Mutations in a minibinder against a Cro/CI family transcriptional regulator

Target, a Cro/CI family transcriptional regulator from Pseudomonadota: MDKLLTYLNGLPKAERQDFVARCGTSEGYLRKAISMGQRIGEGLCIAIDRESGAAVRCEDIRPDVDWIYLRAPTAAQPKEQAHG

Starting binder, 81 residues: SRRDSRTVSRFFDQAFAQLEAVEAEKDAKRRQGLADKLEKLLAKIRRRAAKSSGKFRKNLLIVANNFQLMLDETLAEAAAQ

Predicted structure:
């Protein structure tokens, strides 16, 4: 969450407003979630990662989620290779 | 705690509304009065943080620091116009 806050505060206001709109959220919601220490949903985490150009990664926002598993091919995914 | 979370939420909502009022006000004198009101709220939040510890203190300081930065940004933007 610290990285997300730093990223938001580093954007010029117009770019910040565009960023939150592209994520499908509002600045108010996002800043409140940060201030409350609330969990940001996985869908919004993905949007933030994508729309920030990976400047803020899903792992930076929700380290409790197994993002590596989710990024692996999901259909017919065999047991993951024993070595990463 | 749930009580602590409600307190942080109320402070956030109050500060957010006051910042939006500063942003919307075009008259420089009225805008400064609204900015002074927000500064007083931020000071109140910091005083409460000084009496607090742990996550609650941290979250109160995040609110106060964030709204101070956004207020400074808003006033600087207004002065450039």
């Amino acid at each position: 969450m610290d990285k997300l806050l730093t990223y938001l505060n580093g954007l010029p206001k117009a770019e910040r407003q565009d960023f939150v709109a592209r994520c499908g959220t509002s600045e108010g919601y996002l800043r409140k979630a940060i201030s409350m220490g609330q969990r940001i949903g996985e869908g919004l985490c993905i949007a933030i990662d994508r729309e920030s150009g990976a400047a803020v990664r899903c792992e930076d926002i929700r380290p409790d989620v197994d993002w590596i598993y989710l990024r692996a091919p999901t259909a017919a995914q065999p047991k993951e290779q024993a070595h990463g | 705690s749930r009580r602590d979370s409600r307190t942080v939420s109320r402070f956030f909502d109050q500060a957010f509304a006051q910042l939006e009022a500063v942003e919307a006000e075009k008259d420089a004198k009225r805008r400064q009065g609204l900015a002074d009101k927000l500064e007083k709220l931020l000071a109140k939040i910091r005083r409460r943080a000084a009496k607090s510890s742990g996550k609650f203190r941290k979250n109160l300081l995040i609110v106060a620091n964030n709204f101070q930065l956004m207020l400074d940004e808003t006033l600087a933007e207004a002065a450039a116009q």

The site is largely helical and rich in basic residues. One side comprises target L5, N9, K13 and R16, and the other runs from target E27 and G28 through R31, K32, I34, S35 and M36 to the loop residue G37. The starting binder meets it with helix 1 (V8, S9, F12, D13, F16, E23) and helix 3 (N59, I62, N66, L69, M70, E73, E77). All structures and changes in binding described here are computed, and none has been measured. Each design is compared with its parent, the best design up to that point, and mutations always refer to the binder.

The predicted verdict on E73D, in helix 3, is reduced binding. E73 forms a salt bridge with target R16, whereas D73 only grazes target N9. Aspartate keeps the charge but is one methylene shorter, which probably leaves it poorly placed to meet the arginine. The parent is retained.

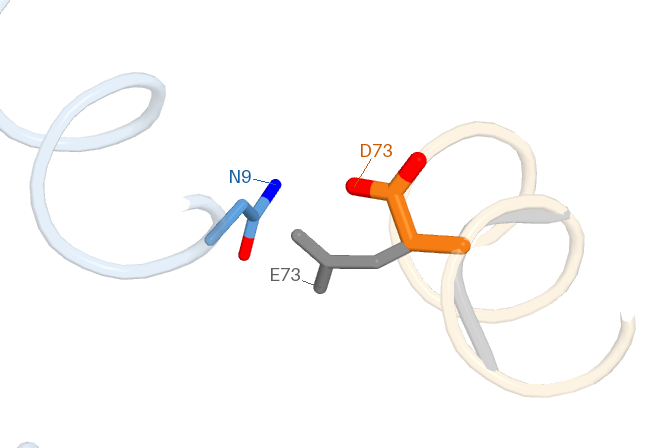
E73D near target N9, with the old binder laid onto the new pose; in close-ups the old side chain is gray, the new one orange and target residues blue. These views use one predicted model apiece and draw its polar contacts as dashes; the text follows the consensus of the predictions, so the two can differ.

The modelled effect of E73R on binding is detrimental. R73 donates a hydrogen bond to the backbone of target N9, but the salt bridge is gone and a positive charge now lies close to target R16. The new bond apparently cannot make up for exchanging attraction for repulsion, and E73 stays.

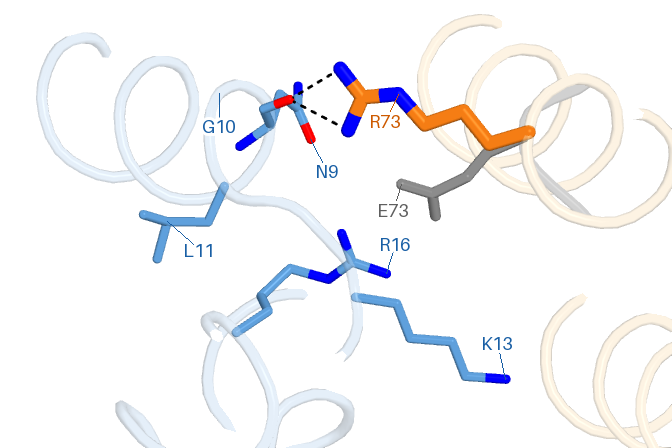
E73R with target N9, G10, L11, K13 and R16.

Per the model, binding after A17P, N59Q and L61E moves upward. In helix 3, N59 merely rests against target S35, while the longer Q59 hydrogen-bonds to the backbone of target S35 and M36. Positions 17, in helix 1, and 61, in helix 3, have no steady contact with the target before or after. The glutamine is the most visible explanation, although this design does not separate the three mutations. All are carried into the new parent.

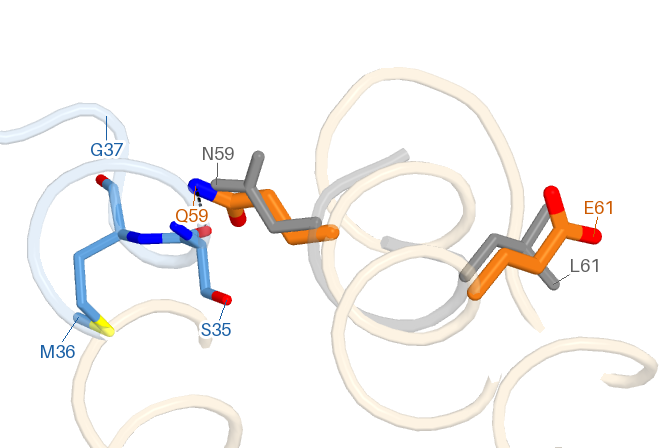
N59Q and L61E with target S35, M36 and G37.

The computed outcome of F12V, L69I and M70T is a large loss of binding, and the complex can no longer be modelled with confidence. In the parent, F12 in helix 1 lies against target R31 and K32, while in helix 3 L69 meets target N9 and M70 meets target R31. The replacements are all β-branched, which is less favorable in a helix, and those at 12 and 70 are also shorter. Lost packing around target R31 is a plausible cause, but no single mutation can be blamed. The set is discarded.

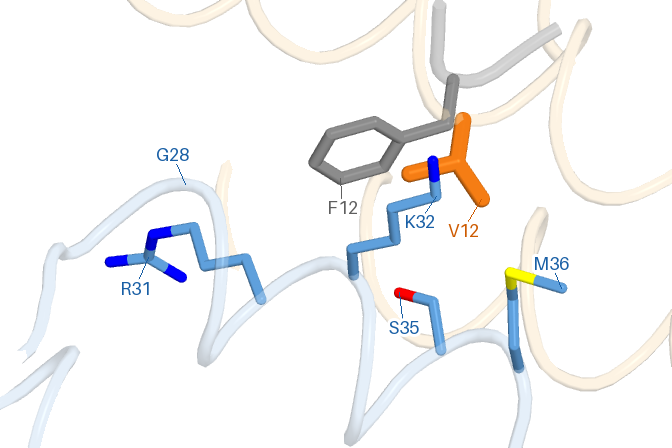
F12V with target G28, R31, K32, S35 and M36.

For F16W, E23D and L69K, the predicted verdict is reduced binding. In helix 1, the larger ring of W16 extends the contact of F16 from target G28 to E27 as well, and D23 keeps the salt bridge to target K13. K69 makes only glancing contact with target N9, against which L69 packs, and adds positive charge beside an already basic surface. Either change at 69 may contribute, as may the bulk at 16. The parent stands.

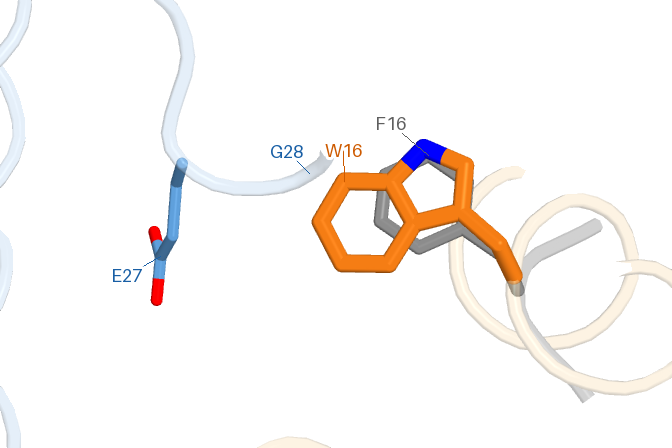
F16W with target E27 and G28.

The modelled effect of E23D, V63A and N66G is strongly detrimental. Here D23 gives up the salt bridge and scarcely reaches target K13. In helix 3, A63 brushes target S35 much as V63 does, and the light contacts of N66 with target L5, N9, R31 and S35 shrink to a faint one between G66 and R31. Elsewhere, binder F12 gains packing on target S35 and binder M70 on target E27, while Q59 trades its hydrogen bond to the backbone of target S35 for one made through its own backbone. Glycine may also destabilize the helix, but the causes are not separable. None of these mutations is kept.

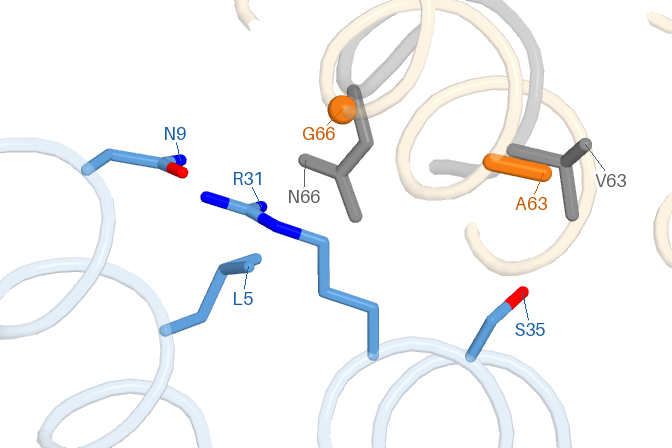
N66G and V63A with target L5, N9, R31 and S35.

Per the model, binding after V8S, F16Y and M70Q moves sharply downward. Locally, little is lost: S8 in helix 1 still contacts target M36, Y16 still lies on target G28, and Q70 adds a hydrogen bond to its packing on target R31. Binder Q59 also gains contact with target M36. However, binder S9 loses its packing on target M36, L69 its packing on target N9, and E77 its salt bridge with target K13. The more polar set seems to unsettle the wider interface and is not carried forward.

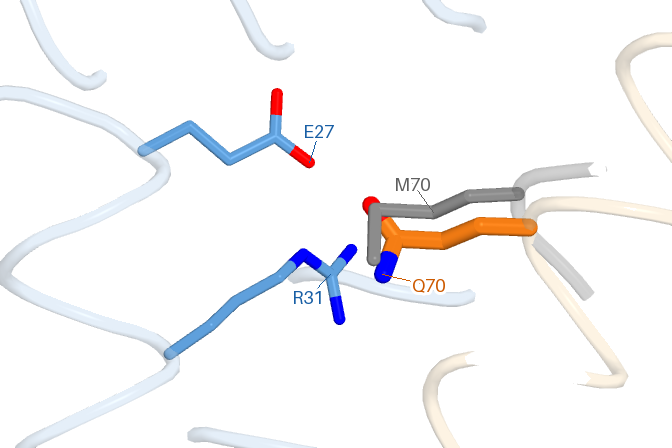
M70Q with target E27 and R31.

The computed outcome of E73D, now made in the parent carrying Q59, is a loss of binding. This time D73 keeps the salt bridge with target R16, and binder N66 gains a hydrogen bond to target S35, but the packing of E73 against target K13 disappears. With aspartate faring worse in both backgrounds, the length of glutamate appears to matter along with its charge. E73 is retained.

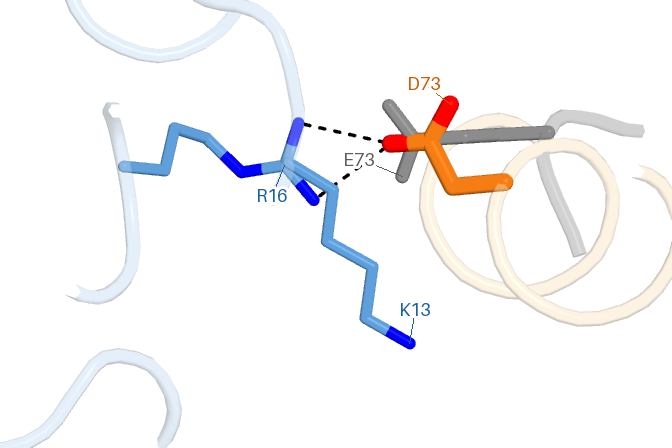
E73D with target K13 and R16.

The predicted verdict on S9Y, in helix 1, is greatly reduced binding, with no reliable arrangement of the two chains. S9 hydrogen-bonds to target K32 and fits against target M36. A tyrosine ring is probably too large for a position so close to the target, and the serine stays.

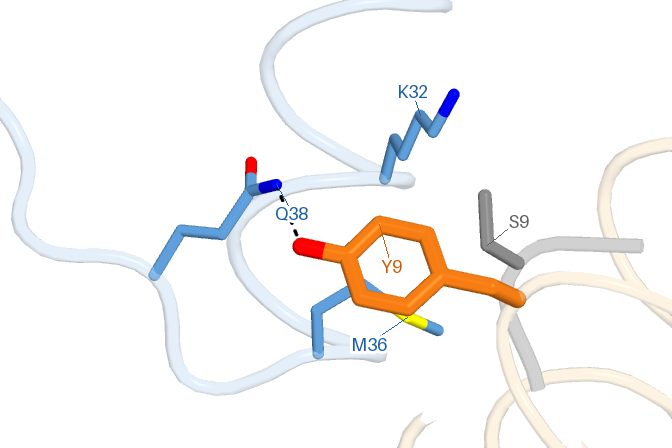
S9Y with target K32, M36 and Q38.

The modelled effect of Q59T is strongly detrimental. T59 hardly contacts target S35 and makes none of the glutamine's hydrogen bonds to the backbone of target S35 and M36. Neighboring binder I62 also loses its packing on target S35. This single mutation supports the inference that position 59 needs a polar group with enough reach to meet the end of the target helix. Q59 remains.

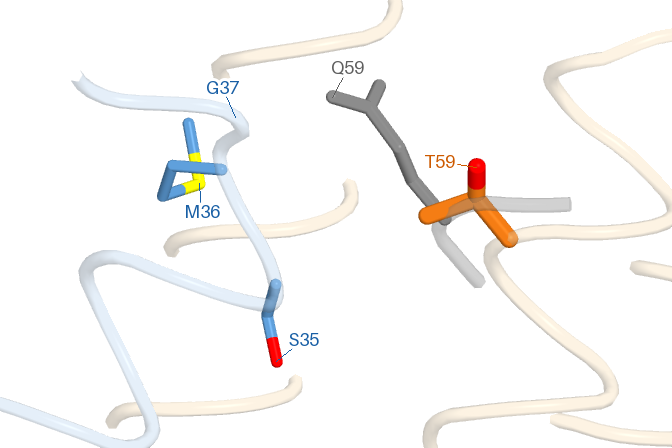
Q59T with target S35, M36 and G37.

Per the model, binding after V63Q moves far downward. Both side chains are only in marginal contact with target S35, so the local contacts do not explain the result. Binder I62 and L69 lose their packing on target S35 and N9, respectively, suggesting that V63 helps to seat helix 3. The parent is unchanged.

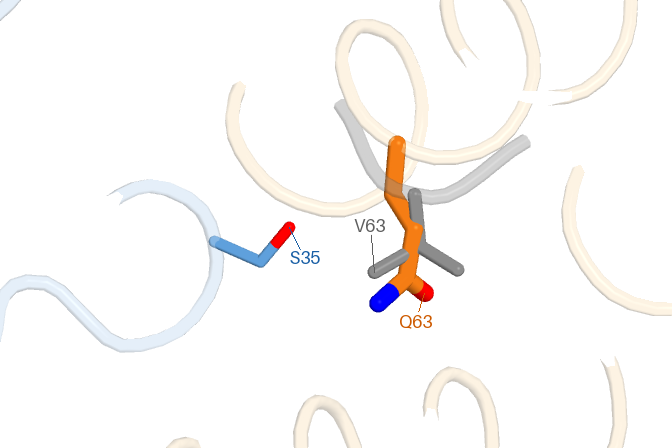
V63Q with target S35.

The computed outcome of E23L is a loss of binding. The salt bridge between E23 and target K13 gives way to a slight touch from leucine, which has no charge to pair with the lysine. Losing that attraction is the likely cost, and E23 is kept.

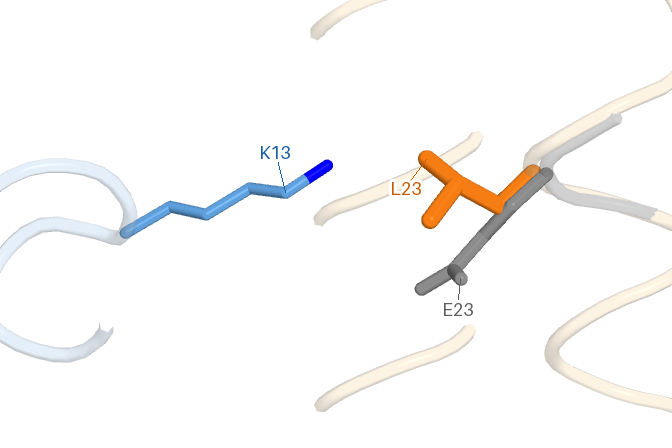
E23L with target K13.

On F12Y, D13I and M70D, the predicted verdict is greatly reduced binding, and the model finds no dependable placement for the binder. Y12 adds a hydroxyl to the ring that lies on target R31 and K32, I13 removes the helix 1 carboxylate paired with target K32, and D70 puts a short, charged group where methionine packs on target R31. Any of these could disrupt the same small patch. The set is discarded.

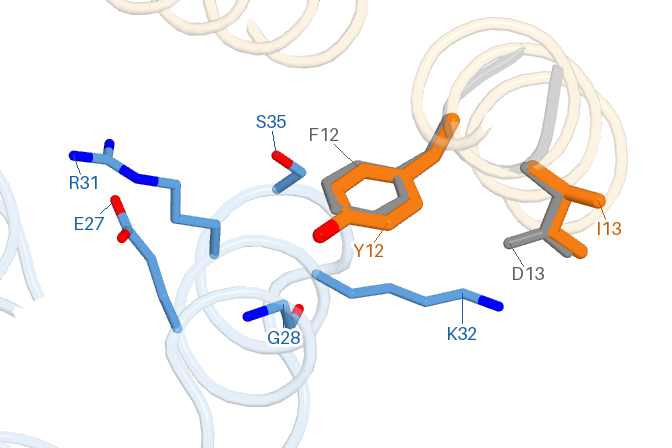
F12Y and D13I with target E27, G28, R31, K32 and S35, the variant laid onto the earlier design's pose.

The modelled effect of F16A on binding is favorable. F16 lies on target G28, whereas A16 has no steady contact with the target, so the contacts alone do not account for the gain. A large ring may hinder the approach to this part of the target, or alanine may better support helix 1. Both ideas are compatible with the poorer W16 and Y16 designs, although those carry other mutations. This design becomes the parent.

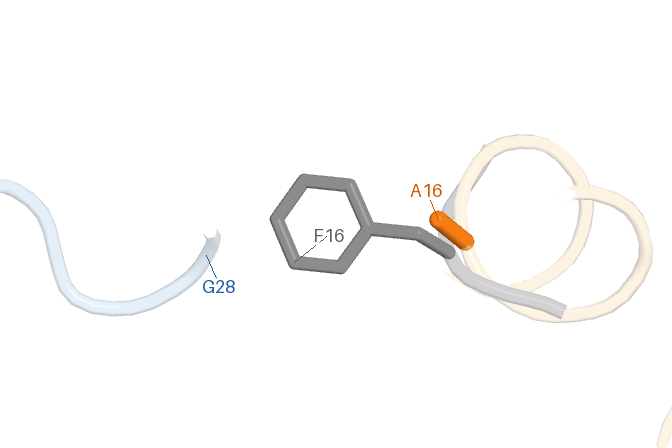
F16A with target G28.

Per the model, binding after N66S moves upward. In the current parent, N66 hydrogen-bonds to target R31, and S66 preserves that bond while also packing against the arginine. The smaller side chain may permit a closer fit while still offering a polar group, which the earlier G66 lacks. S66 is carried forward.

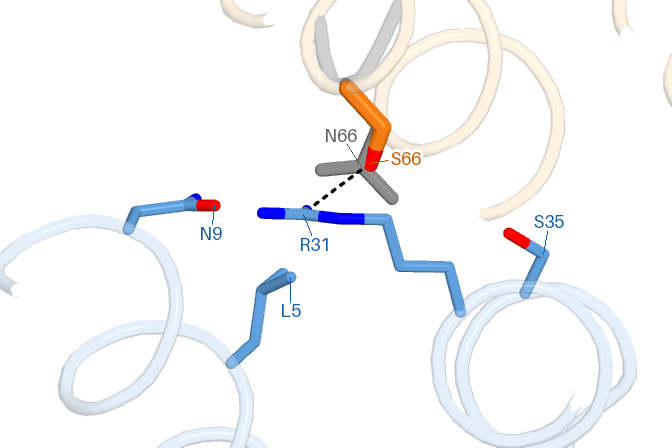
N66S with target L5, N9, R31 and S35.

The computed outcome of I62T, in helix 3, is no real change in binding. I62 packs against target L5 and S35, and T62 keeps only the S35 contact. Threonine preserves the β-branched shape, and the contact with L5 seems to contribute little. With no clear gain, the parent keeps I62.

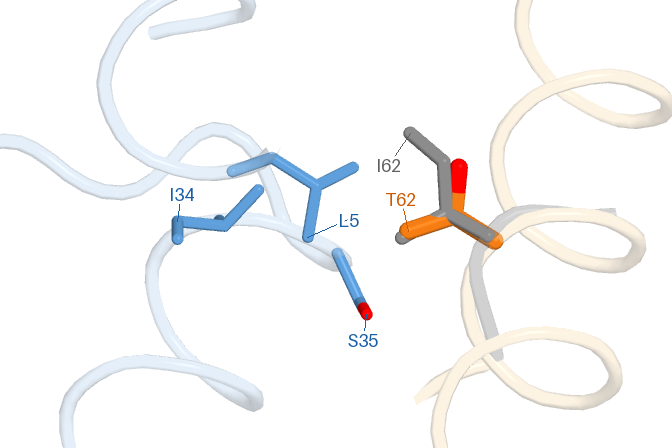
I62T with target L5, I34 and S35.

The predicted verdict on F12A, D13G and Q59N is greatly reduced binding, without a trustworthy model of the complex. Together they remove the ring that lies on target R31 and K32, eliminate the salt bridge to K32, and shorten the side chain that reaches the backbone of target S35 and M36. Their separate costs are unknown, and the parent is retained.

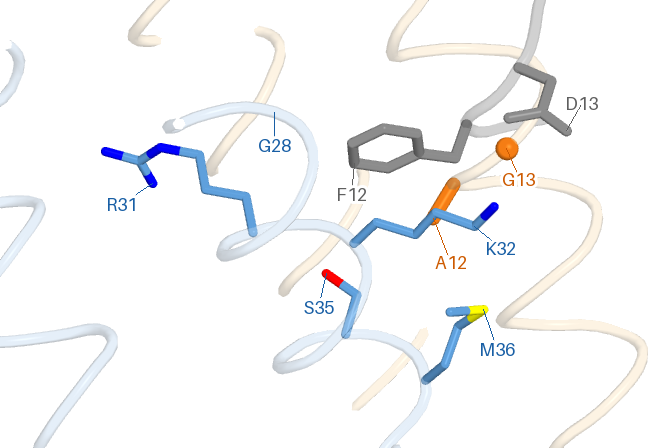
F12A and D13G with target G28, R31, K32, S35 and M36.

The best design overall carries F16A, A17P, N59Q, L61E and N66S. It is predicted to bind far better than the starting binder, and its interface is modelled with confidence.

Final binder: SRRDSRTVSRFFDQAAPQLEAVEAEKDAKRRQGLADKLEKLLAKIRRRAAKSSGKFRKQLEIVANSFQLMLDETLAEAAAQ

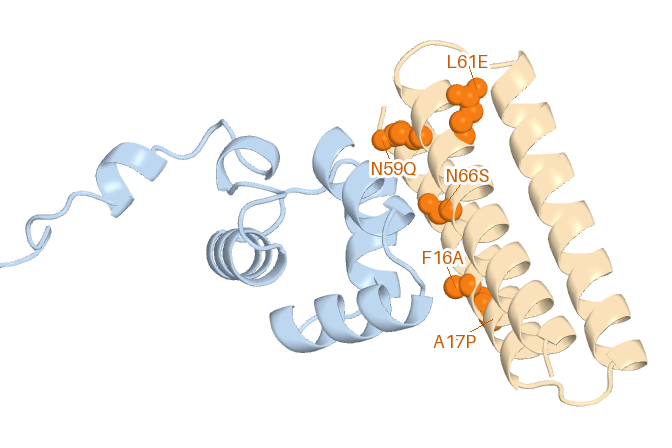
The whole final complex, with the target pale blue, the binder pale orange and side chains that differ from the start as orange spheres.

The predictions favor a binder that covers the target segment from R31 to M36 with nonpolar packing and well-placed polar groups. On helix 1, V8 lies against target S35 and M36, a small S9 bonds to target K32, F12 lies across target R31 and K32, and D13 pairs with target K32. On helix 3, a long Q59 reaches the backbone of target S35 and M36, while a small polar S66 and a nonpolar M70 meet target R31. L69 packs on target N9, position 62 accepts isoleucine or threonine beside target S35, and valine is preferred at 63. Support for V8, F12, D13, L69 and M70 comes from their contacts and from combined mutations only.

At target K13 and R16, the predictions favor acidic side chains with the reach of glutamate. E73 pairs with R16 and E77 with K13, and E23 is preferred to leucine, although it is not among the final design's steady contacts. The changes to avoid, by the same predictions, are a bulky residue at 9, threonine at 59, glutamine at 63, a shortened or positive side chain at 73, and several simultaneous substitutions around target R31 and K32. Opposite target G28, alanine at 16 is favored over phenylalanine, even though it gives up a contact.